# Substitutions in a nanobody against a Mucilaginibacter GreA/GreB domain protein

The target is a transcription elongation factor GreA/GreB C-terminal domain-containing protein from Mucilaginibacter.

Target sequence: MRTIPLILTKEEYKLLTDQYESVTTPVFNKQKLFQELKDAKIVGPQSMPLNVVSSNSDVLIWNINKNQTFSISIVAEDSPERGTNKIRVTDPIVVALLGYPAGAMTEWEMKDGINKFKVISVGQGRVDDALAGHHRS

Starting nanobody, numbered sequentially along the chain: QVQLVESGGGLVQPGGSLRLSCAASRSSSYISIMGWYRQAPGKERESVASHGIGVPNHYADSVKGRFTISRDNAKNTVYLQMNSLKPEDTAVYYCTTFNFRDGEESWGQGTQVTVSS

The two are predicted to dock like this:
């Protein structure tokens, strides 16, 4: 069954490749990444579509297993501010969704088992990086 | 793993009230939910209530209108106010948390609630 190709920057592709190669990554996730990375489309930051989850996006997510919607802000910091929804690009929820557009559904094996997610919406961040100093999504 | 400590259980007569508390040992992120399950003897564990993130709290049909869940984020504590208690509410009550960041799930040791005359 064919999936829509992930759209990734070079840095994001590297991050997902590192996850694929890690000995601690569950077999389910390795198989998913293998198929996704094989067909991935690599773009420069200025060419990243506005509705695709990227390393600086604000994302609204539905966890279908728990029937809960929540938002995250993806950040580069190693120790995001406690008590906020700022999440490292390397955290499992981000690795699961990176490169997917709004409306996409996917699965990822988390600590509690396989979870199914829907990307409800994606807010801007990469336009600021690419185009001239607009700073927030 | 986050450690959860329940308190507030006990013996109460039908129609009485109890308030359960659950304190988390570490600060949780905004994207963690907390809730309560219960297990009566010989029965499967069932969800009782959960404190939602940006959505209404959820309650089992059997407790709607009688139980209220609330959260004190500053204390990393969730509460279950149980009113109009019935013998069928007798169970061990477990506090739970789930972190959407990575799927980490934690359970308390449980607190006994007994409703009997």
């Amino acid at each position: 069954m064919r999936t829509i190709p992930l759209i990734l920057t070079k840095e994001e592709y590297k991050l997902l490749t590192d996850q694929y190669e890690s000995v601690t990554t569950p077999v389910f996730n390795k198989q998913k990444l293998f198929q996704e990375l094989k067909d991935a489309k690599i773009v420069g930051p200025q060419s990243m579509p506005l509705n695709v989850v990227s390393s600086n996006s604000d994302v609204l997510i539905w966890n279908i297993n728990k029937n809960q919607t929540f938002s995250i802000s993806i950040v580069a910091e190693d120790s995001p501010e406690r008590g906020t929804n700022k999440i490292r690009v390397t955290d499992p929820i981000v690795v699961a969704l990176l490169g997917y557009p709004a409306g996409a559904m996917t699965e990822w094996e988390m600590k509690d088992g396989i979870n199914k997610f829907k990307v409800i919406s994606v807010g801007q961040g990469r336009v600021d990086d690419a185009l001239a100093g607009h700073h927030r999504s | 793993q986050v450690q959860l400590v329940e308190s507030g259980g006990g013996l109460v007569q039908p129609g009485g009230s109890l308030r359960l508390s659950c304190a988390a040992s570490r600060s949780s992120s905004y994207i963690s939910i907390m809730g309560w399950y219960r297990q009566a003897p010989g029965k499967e564990r069932e969800s009782v209530a959960s404190h939602g993130i940006g959505v209404p709290n959820h309650y089992a049909d059997s407790v709607k209108g009688r139980f209220t869940i609330s959260r004190d984020n500053a204390k990393n504590t969730v509460y279950l106010q149980m009113n109009s208690l019935k013998p069928e509410d007798t169970a061990v009550y477990y506090c739970t948390t789930f972190n959407f960041r990575d799927g980490e799930e934690s359970w308390g040791q449980g607190t006994q609630v007994t409703v009997s005359s």

All structures and binding outcomes here are computed predictions, not measurements.

## G103S

Gly103 in the binder's CDR3 forms a backbone hydrogen bond with target Asp112. Predicted affinity falls with serine, and the starting design remains the parent sequence. The variant has no reliable pose, but this close backbone approach may leave little room for a side chain.

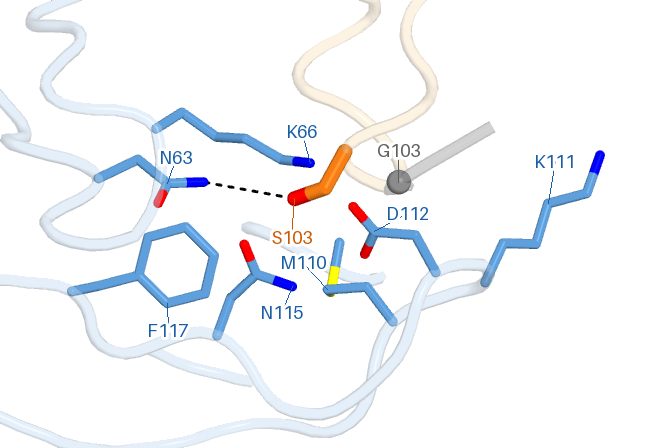
G103S near target Lys111 and Asp112, with the old side chain gray, the new one orange and target residues blue. Throughout, dashed lines are the polar contacts of just the one model drawn; the text goes by what most predictions agree on, which may be fewer bonds.

## Y30S + D102T

Tyr30 in CDR1 rests on target Thr84, while Asp102 in CDR3 touches target Pro92 and binds Lys111 through a salt bridge and a backbone hydrogen bond. The pair gives a predicted loss and is dropped. Its pose is uncertain; losing either the ring or the charge could be responsible.

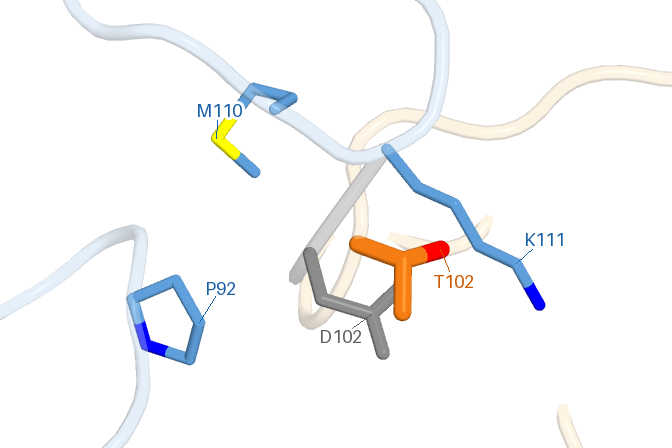
D102T beside target Pro92, Met110 and Lys111.

## G52P + I53D

In CDR2, Gly52 grazes target Gln68, to which the Ile53 backbone hydrogen-bonds. This variant is expected to be a weaker binder and is discarded. No dependable pose emerges, though proline could distort the loop and aspartate could be costly to bury.

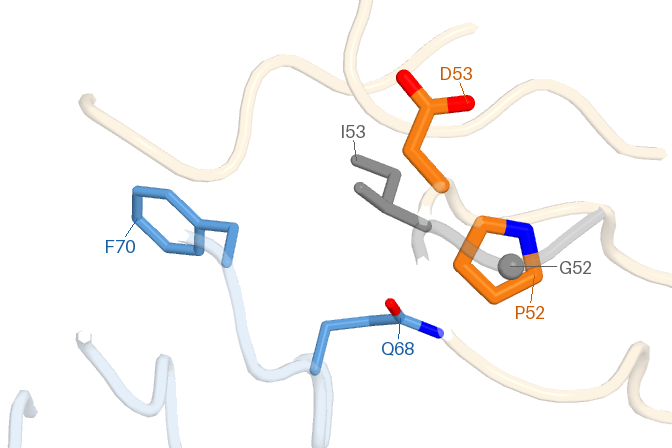
G52P + I53D, overlaid on the parent's pose, near target Gln68 and Phe70.

## I53L

This substitution alters only the branching of binder Ile53, whose backbone bonds to target Gln68. Predicted affinity falls, so isoleucine stays. The pose is unresolved, but branching next to the backbone may help shape CDR2.

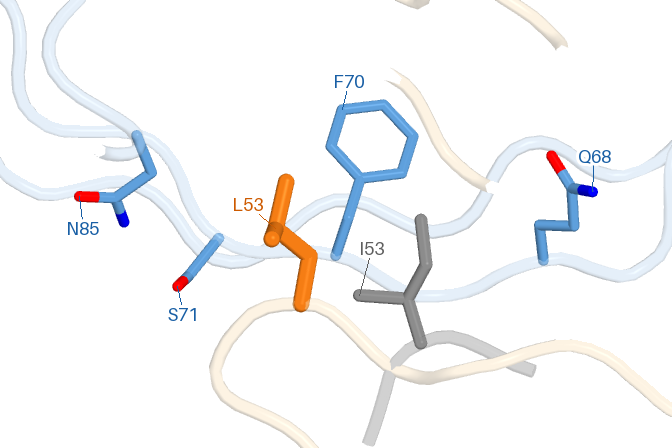
I53L near target Gln68, Phe70, Ser71 and Asn85.

## S27F

Ser27 in CDR1 only brushes target Arg82. Phenylalanine brings a predicted loss and is not kept. Without a trustworthy pose, the cause is unclear.

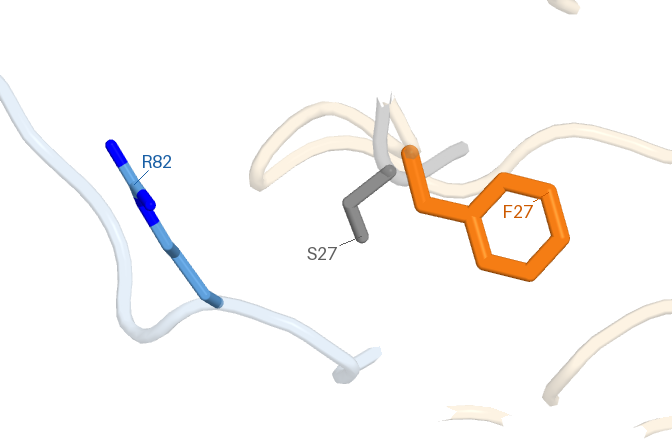
S27F beside target Arg82.

## H58N

His58 in CDR2 makes no lasting contact with the target. Predicted affinity rises with asparagine, and this variant becomes the parent sequence. Asn58 also lacks steady contacts. Elsewhere, binder Ile31 reaches target Asn85 and binder Glu105 nears the like-charged target Asp112, so the effect may be indirect.

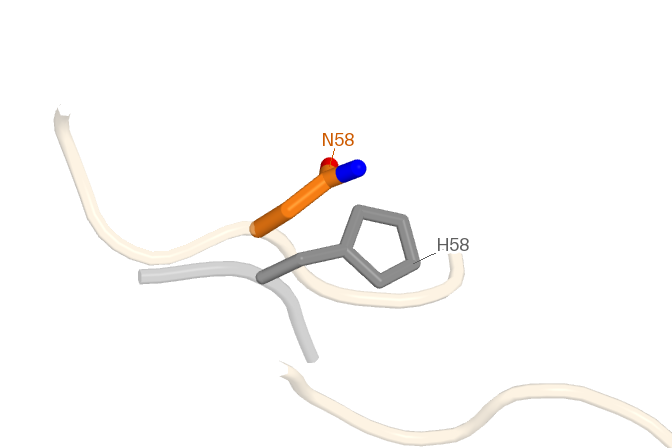
H58N, with no target residue close enough to draw.

## E105D

Glu105 in CDR3 forms a salt bridge with target Lys66 but lies near target Asp112. The shorter acid yields a predicted gain and is carried forward. Asp105 keeps both the attraction and the repulsion. Binder Tyr30, Ile33 and Ile53 gain contacts with target Ile87, Phe70 and Ser71, respectively, while binder Ile31 and Phe98 leave target Asn85 and Asp112. A shorter side chain may let the loops settle more favorably.

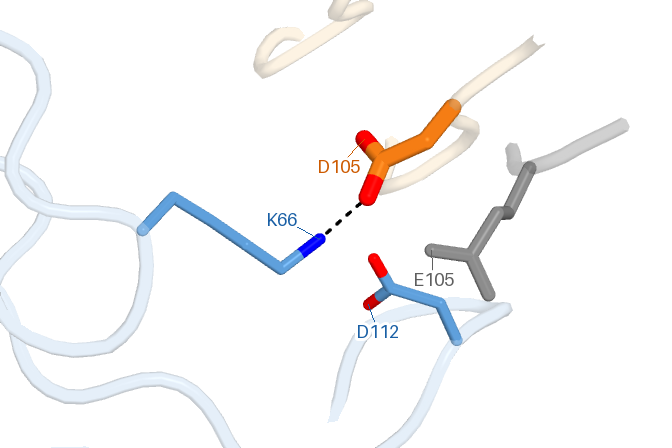
E105D near target Lys66 and Asp112.

## I33W + G54S

Ile33 in CDR1 packs against target Gln68 and Phe70, and Gly54 in CDR2 skims target Ser71. Predicted affinity falls sharply, leaving the parent sequence unchanged. No credible pose is found. Tryptophan may crowd the target strand, although serine could also disturb CDR2.

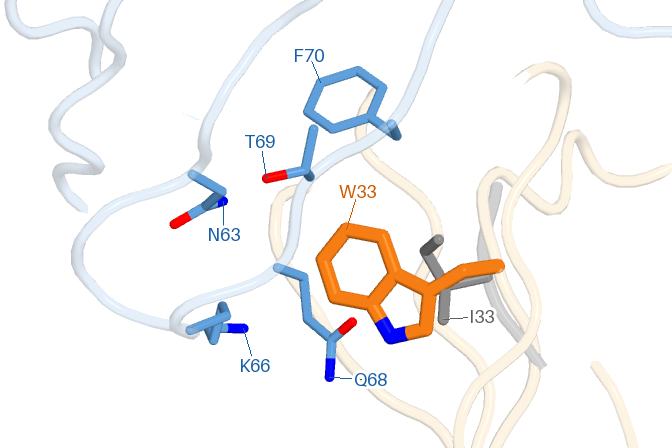
I33W, overlaid on the parent's pose, near target Gln68, Thr69 and Phe70.

## I33Y + V55F

Binder Ile33 lies against target Gln68 and Phe70, and Val55 in CDR2 against target Thr69 and Phe70. The variant is expected to be a much weaker binder and is set aside. Its placement is uncertain, but either aromatic ring could be too bulky for this strand surface.

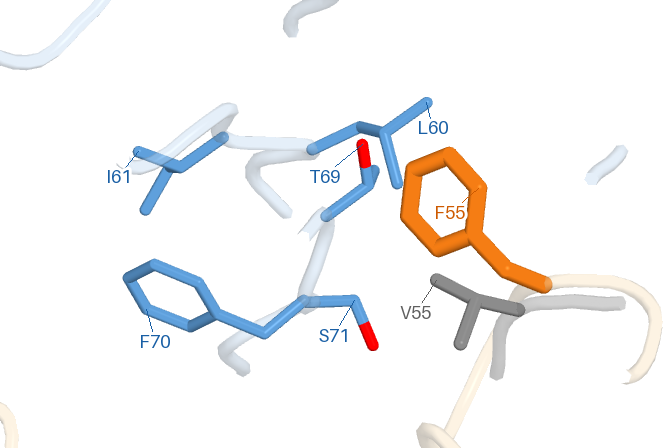
V55F, overlaid on the parent's pose, near target Leu60, Thr69 and Phe70.

## V55A + D105T

Binder Val55 contacts target Thr69 and Phe70, while binder Asp105 pairs with target Lys66 close to Asp112. The result is a large predicted gain, and both substitutions enter the parent sequence.

The pose shifts. Ala55 retains valine's partners, whereas Thr105 gives up the salt bridge and only grazes target Asp112. Binder Ser50 now hydrogen-bonds to the backbone of target Asn67, and binder Ile53 pairs backbone to backbone with target Ser71, leaving Thr84 and Asn85. Binder Ile31 gains target Gly83 as Tyr30 loses target Ile87. Alanine may let CDR2 approach the strand, and threonine may relieve repulsion, but their contributions cannot be separated.

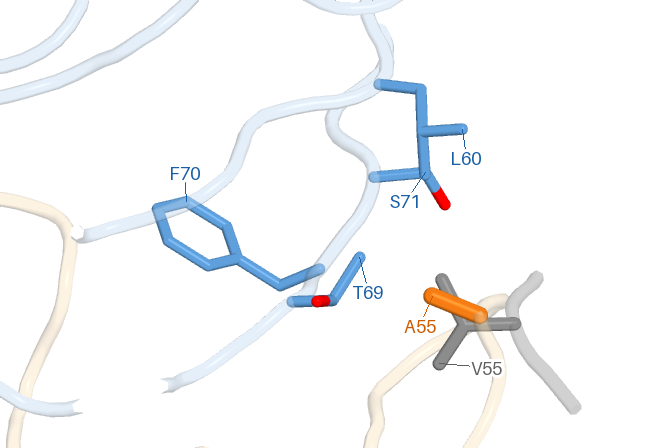
V55A beside target Leu60, Thr69, Phe70 and Ser71.

## D102E

Binder Asp102 touches target Pro92 and holds Lys111 by charge and backbone bonding. Predicted affinity is essentially unchanged with glutamate, and aspartate stays. Glu102 preserves the Lys111 interactions but loses Pro92, while other polar contacts are exchanged, including the loss of binder Glu104's salt bridge to Lys111. Charge appears to matter more than length here.

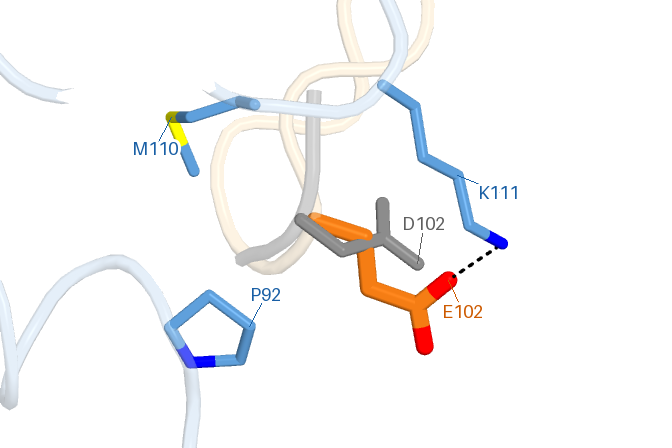
D102E beside target Pro92, Met110 and Lys111.

## R101Y

Arg101 in CDR3 packs on target Ile87 and hydrogen-bonds to the backbones of target Thr84 and Ile93. Tyrosine causes a predicted loss and is not adopted. Tyr101 rests only on target Asp91, and binder Phe98 gains target Asn115. The rigid, neutral ring probably cannot replace arginine's reach and hydrogen bonding.

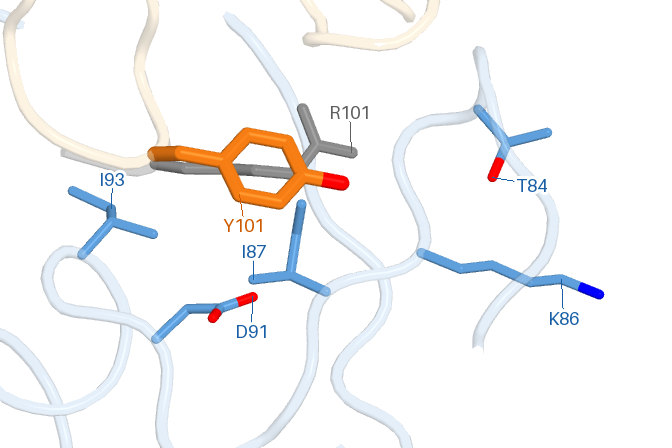
R101Y among target Thr84, Ile87, Asp91 and Ile93.

## S50G + D102G

Ser50 in CDR2 bonds to the backbone of target Asn67, and binder Asp102 engages target Pro92 and Lys111. Predicted affinity falls steeply, so neither substitution is retained. In a shifted pose, Gly50 merely brushes target Gln68, Gly102 keeps only its backbone bond to Lys111, and binder Asn58 loses its contacts with target Asn67 and Thr69. New interactions from binder Tyr37 and Arg101 apparently cannot offset the missing polar side chains.

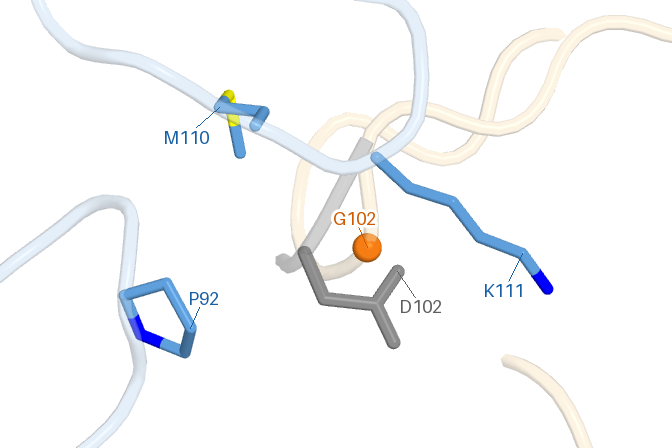
D102G beside target Pro92, Met110 and Lys111.

## S28L + F100I

Ser28 in CDR1 has no stable target contact, while Phe100 in CDR3 packs against target Phe70, Ile72 and Ile87. This variant is expected to be a stronger binder and becomes the parent sequence. Leu28 stays clear of the target, and Ile100 keeps only Phe70. Binder Tyr30 settles on target Gly83, Thr84 and Asn85, while binder Ile31 and Arg101 release Gly83 and Thr84, respectively. Either substitution might help reposition CDR1.

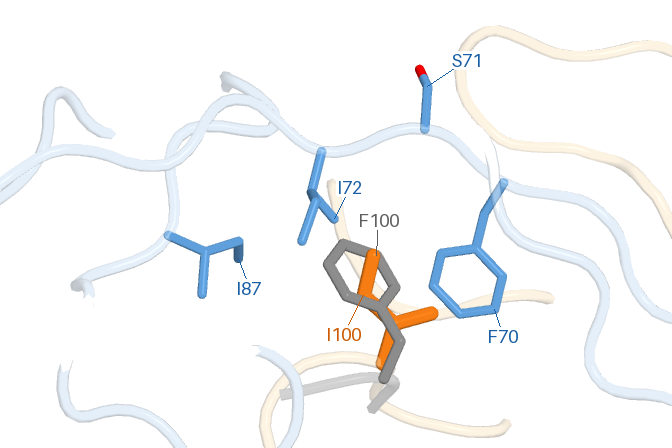
F100I near target Phe70, Ile72 and Ile87.

## G52N + G103T

Binder Gly52 lightly touches target Thr69, and binder Gly103 skims target Met110, Lys111 and Asp112. A large predicted loss follows, and both glycines stay. Asn52 bonds to the Thr69 backbone and Thr103 packs on Met110, but binder Ile53 and Gly54 lose their hydrogen bonds to target Ser71, and binder Ser50 its bond to target Asn67. Either added side chain may push the loops out of alignment.

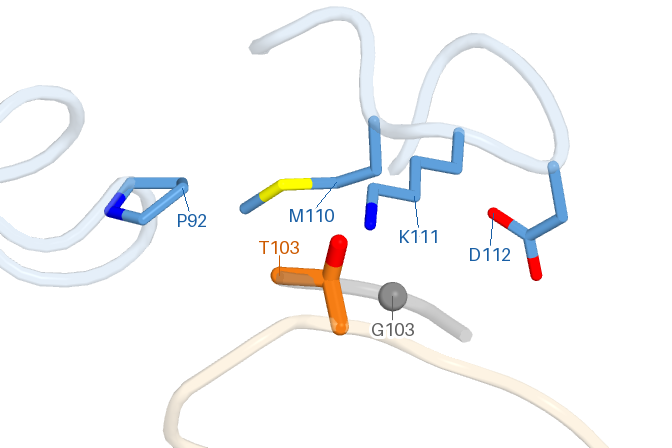
G103T near target Met110, Lys111 and Asp112.

## I33L + D102T

Binder Ile33 sits on target Gln68 and Phe70, while binder Asp102 touches target Pro92 and forms a salt bridge with Lys111. Predicted affinity falls markedly, and the parent sequence stands. Leu33 keeps the same partners. Thr102 still contacts Lys111, but both its salt bridge and that of binder Glu104 disappear. Lost charge pairing is a plausible cause, though leucine may contribute.

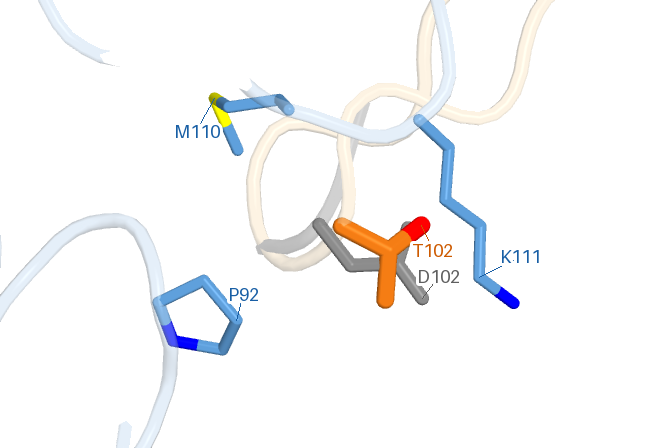
D102T near target Pro92, Met110 and Lys111.

## Final design and target preferences

The best design carries S28L + V55A + H58N + F100I + D105T. It has a confidently modelled interface and is expected to be a much stronger binder than the starting nanobody.

Final sequence: QVQLVESGGGLVQPGGSLRLSCAASRSLSYISIMGWYRQAPGKERESVASHGIGAPNNYADSVKGRFTISRDNAKNTVYLQMNSLKPEDTAVYYCTTFNIRDGETSWGQGTQVTVSS

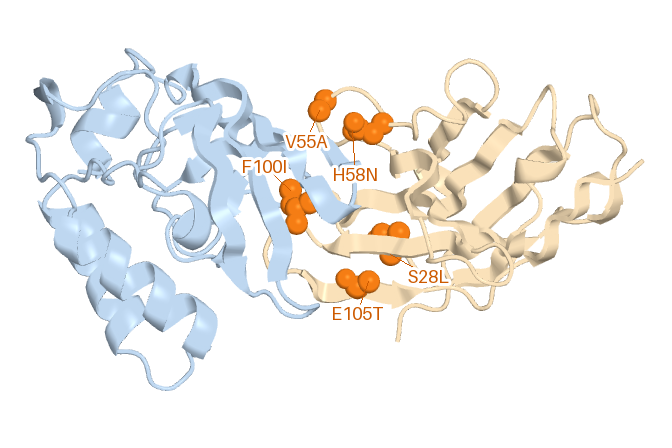
The final complex, with the target pale blue, the binder pale orange and side chains that differ from the start as orange spheres.

The predictions favor a close fit along the target strand from Asn67 to Ser71. Binder Ser50 and Asn58 supply small polar side chains, Ile53 and Gly54 supply backbone hydrogen bonds, and the compact, nonpolar Ile33, Ala55 and Ile100 cover target Phe70. On the flanks, binder Tyr30 lies on the target's Gly83–Asn85 loop, Ile31 on target Ile87, and Phe98 across target Lys66, Gln68, Asp112 and Asn115.

In CDR3, the favored pattern is arginine at 101 facing target Asp91 and Ile93, and an acid at 102, supported by Glu104, facing target Lys111. Neutral threonine at binder position 105 is compatible with the nearby target Asp112.

The predictions disfavor leucine at binder position 53, tyrosine at 101, phenylalanine at 27 and replacement of Gly103. They also argue against aromatic rings at 33 or 55, replacing Gly52 or Gly54, and removing the Ser50 hydroxyl or the charge at 102, although those changes appear only in paired substitutions.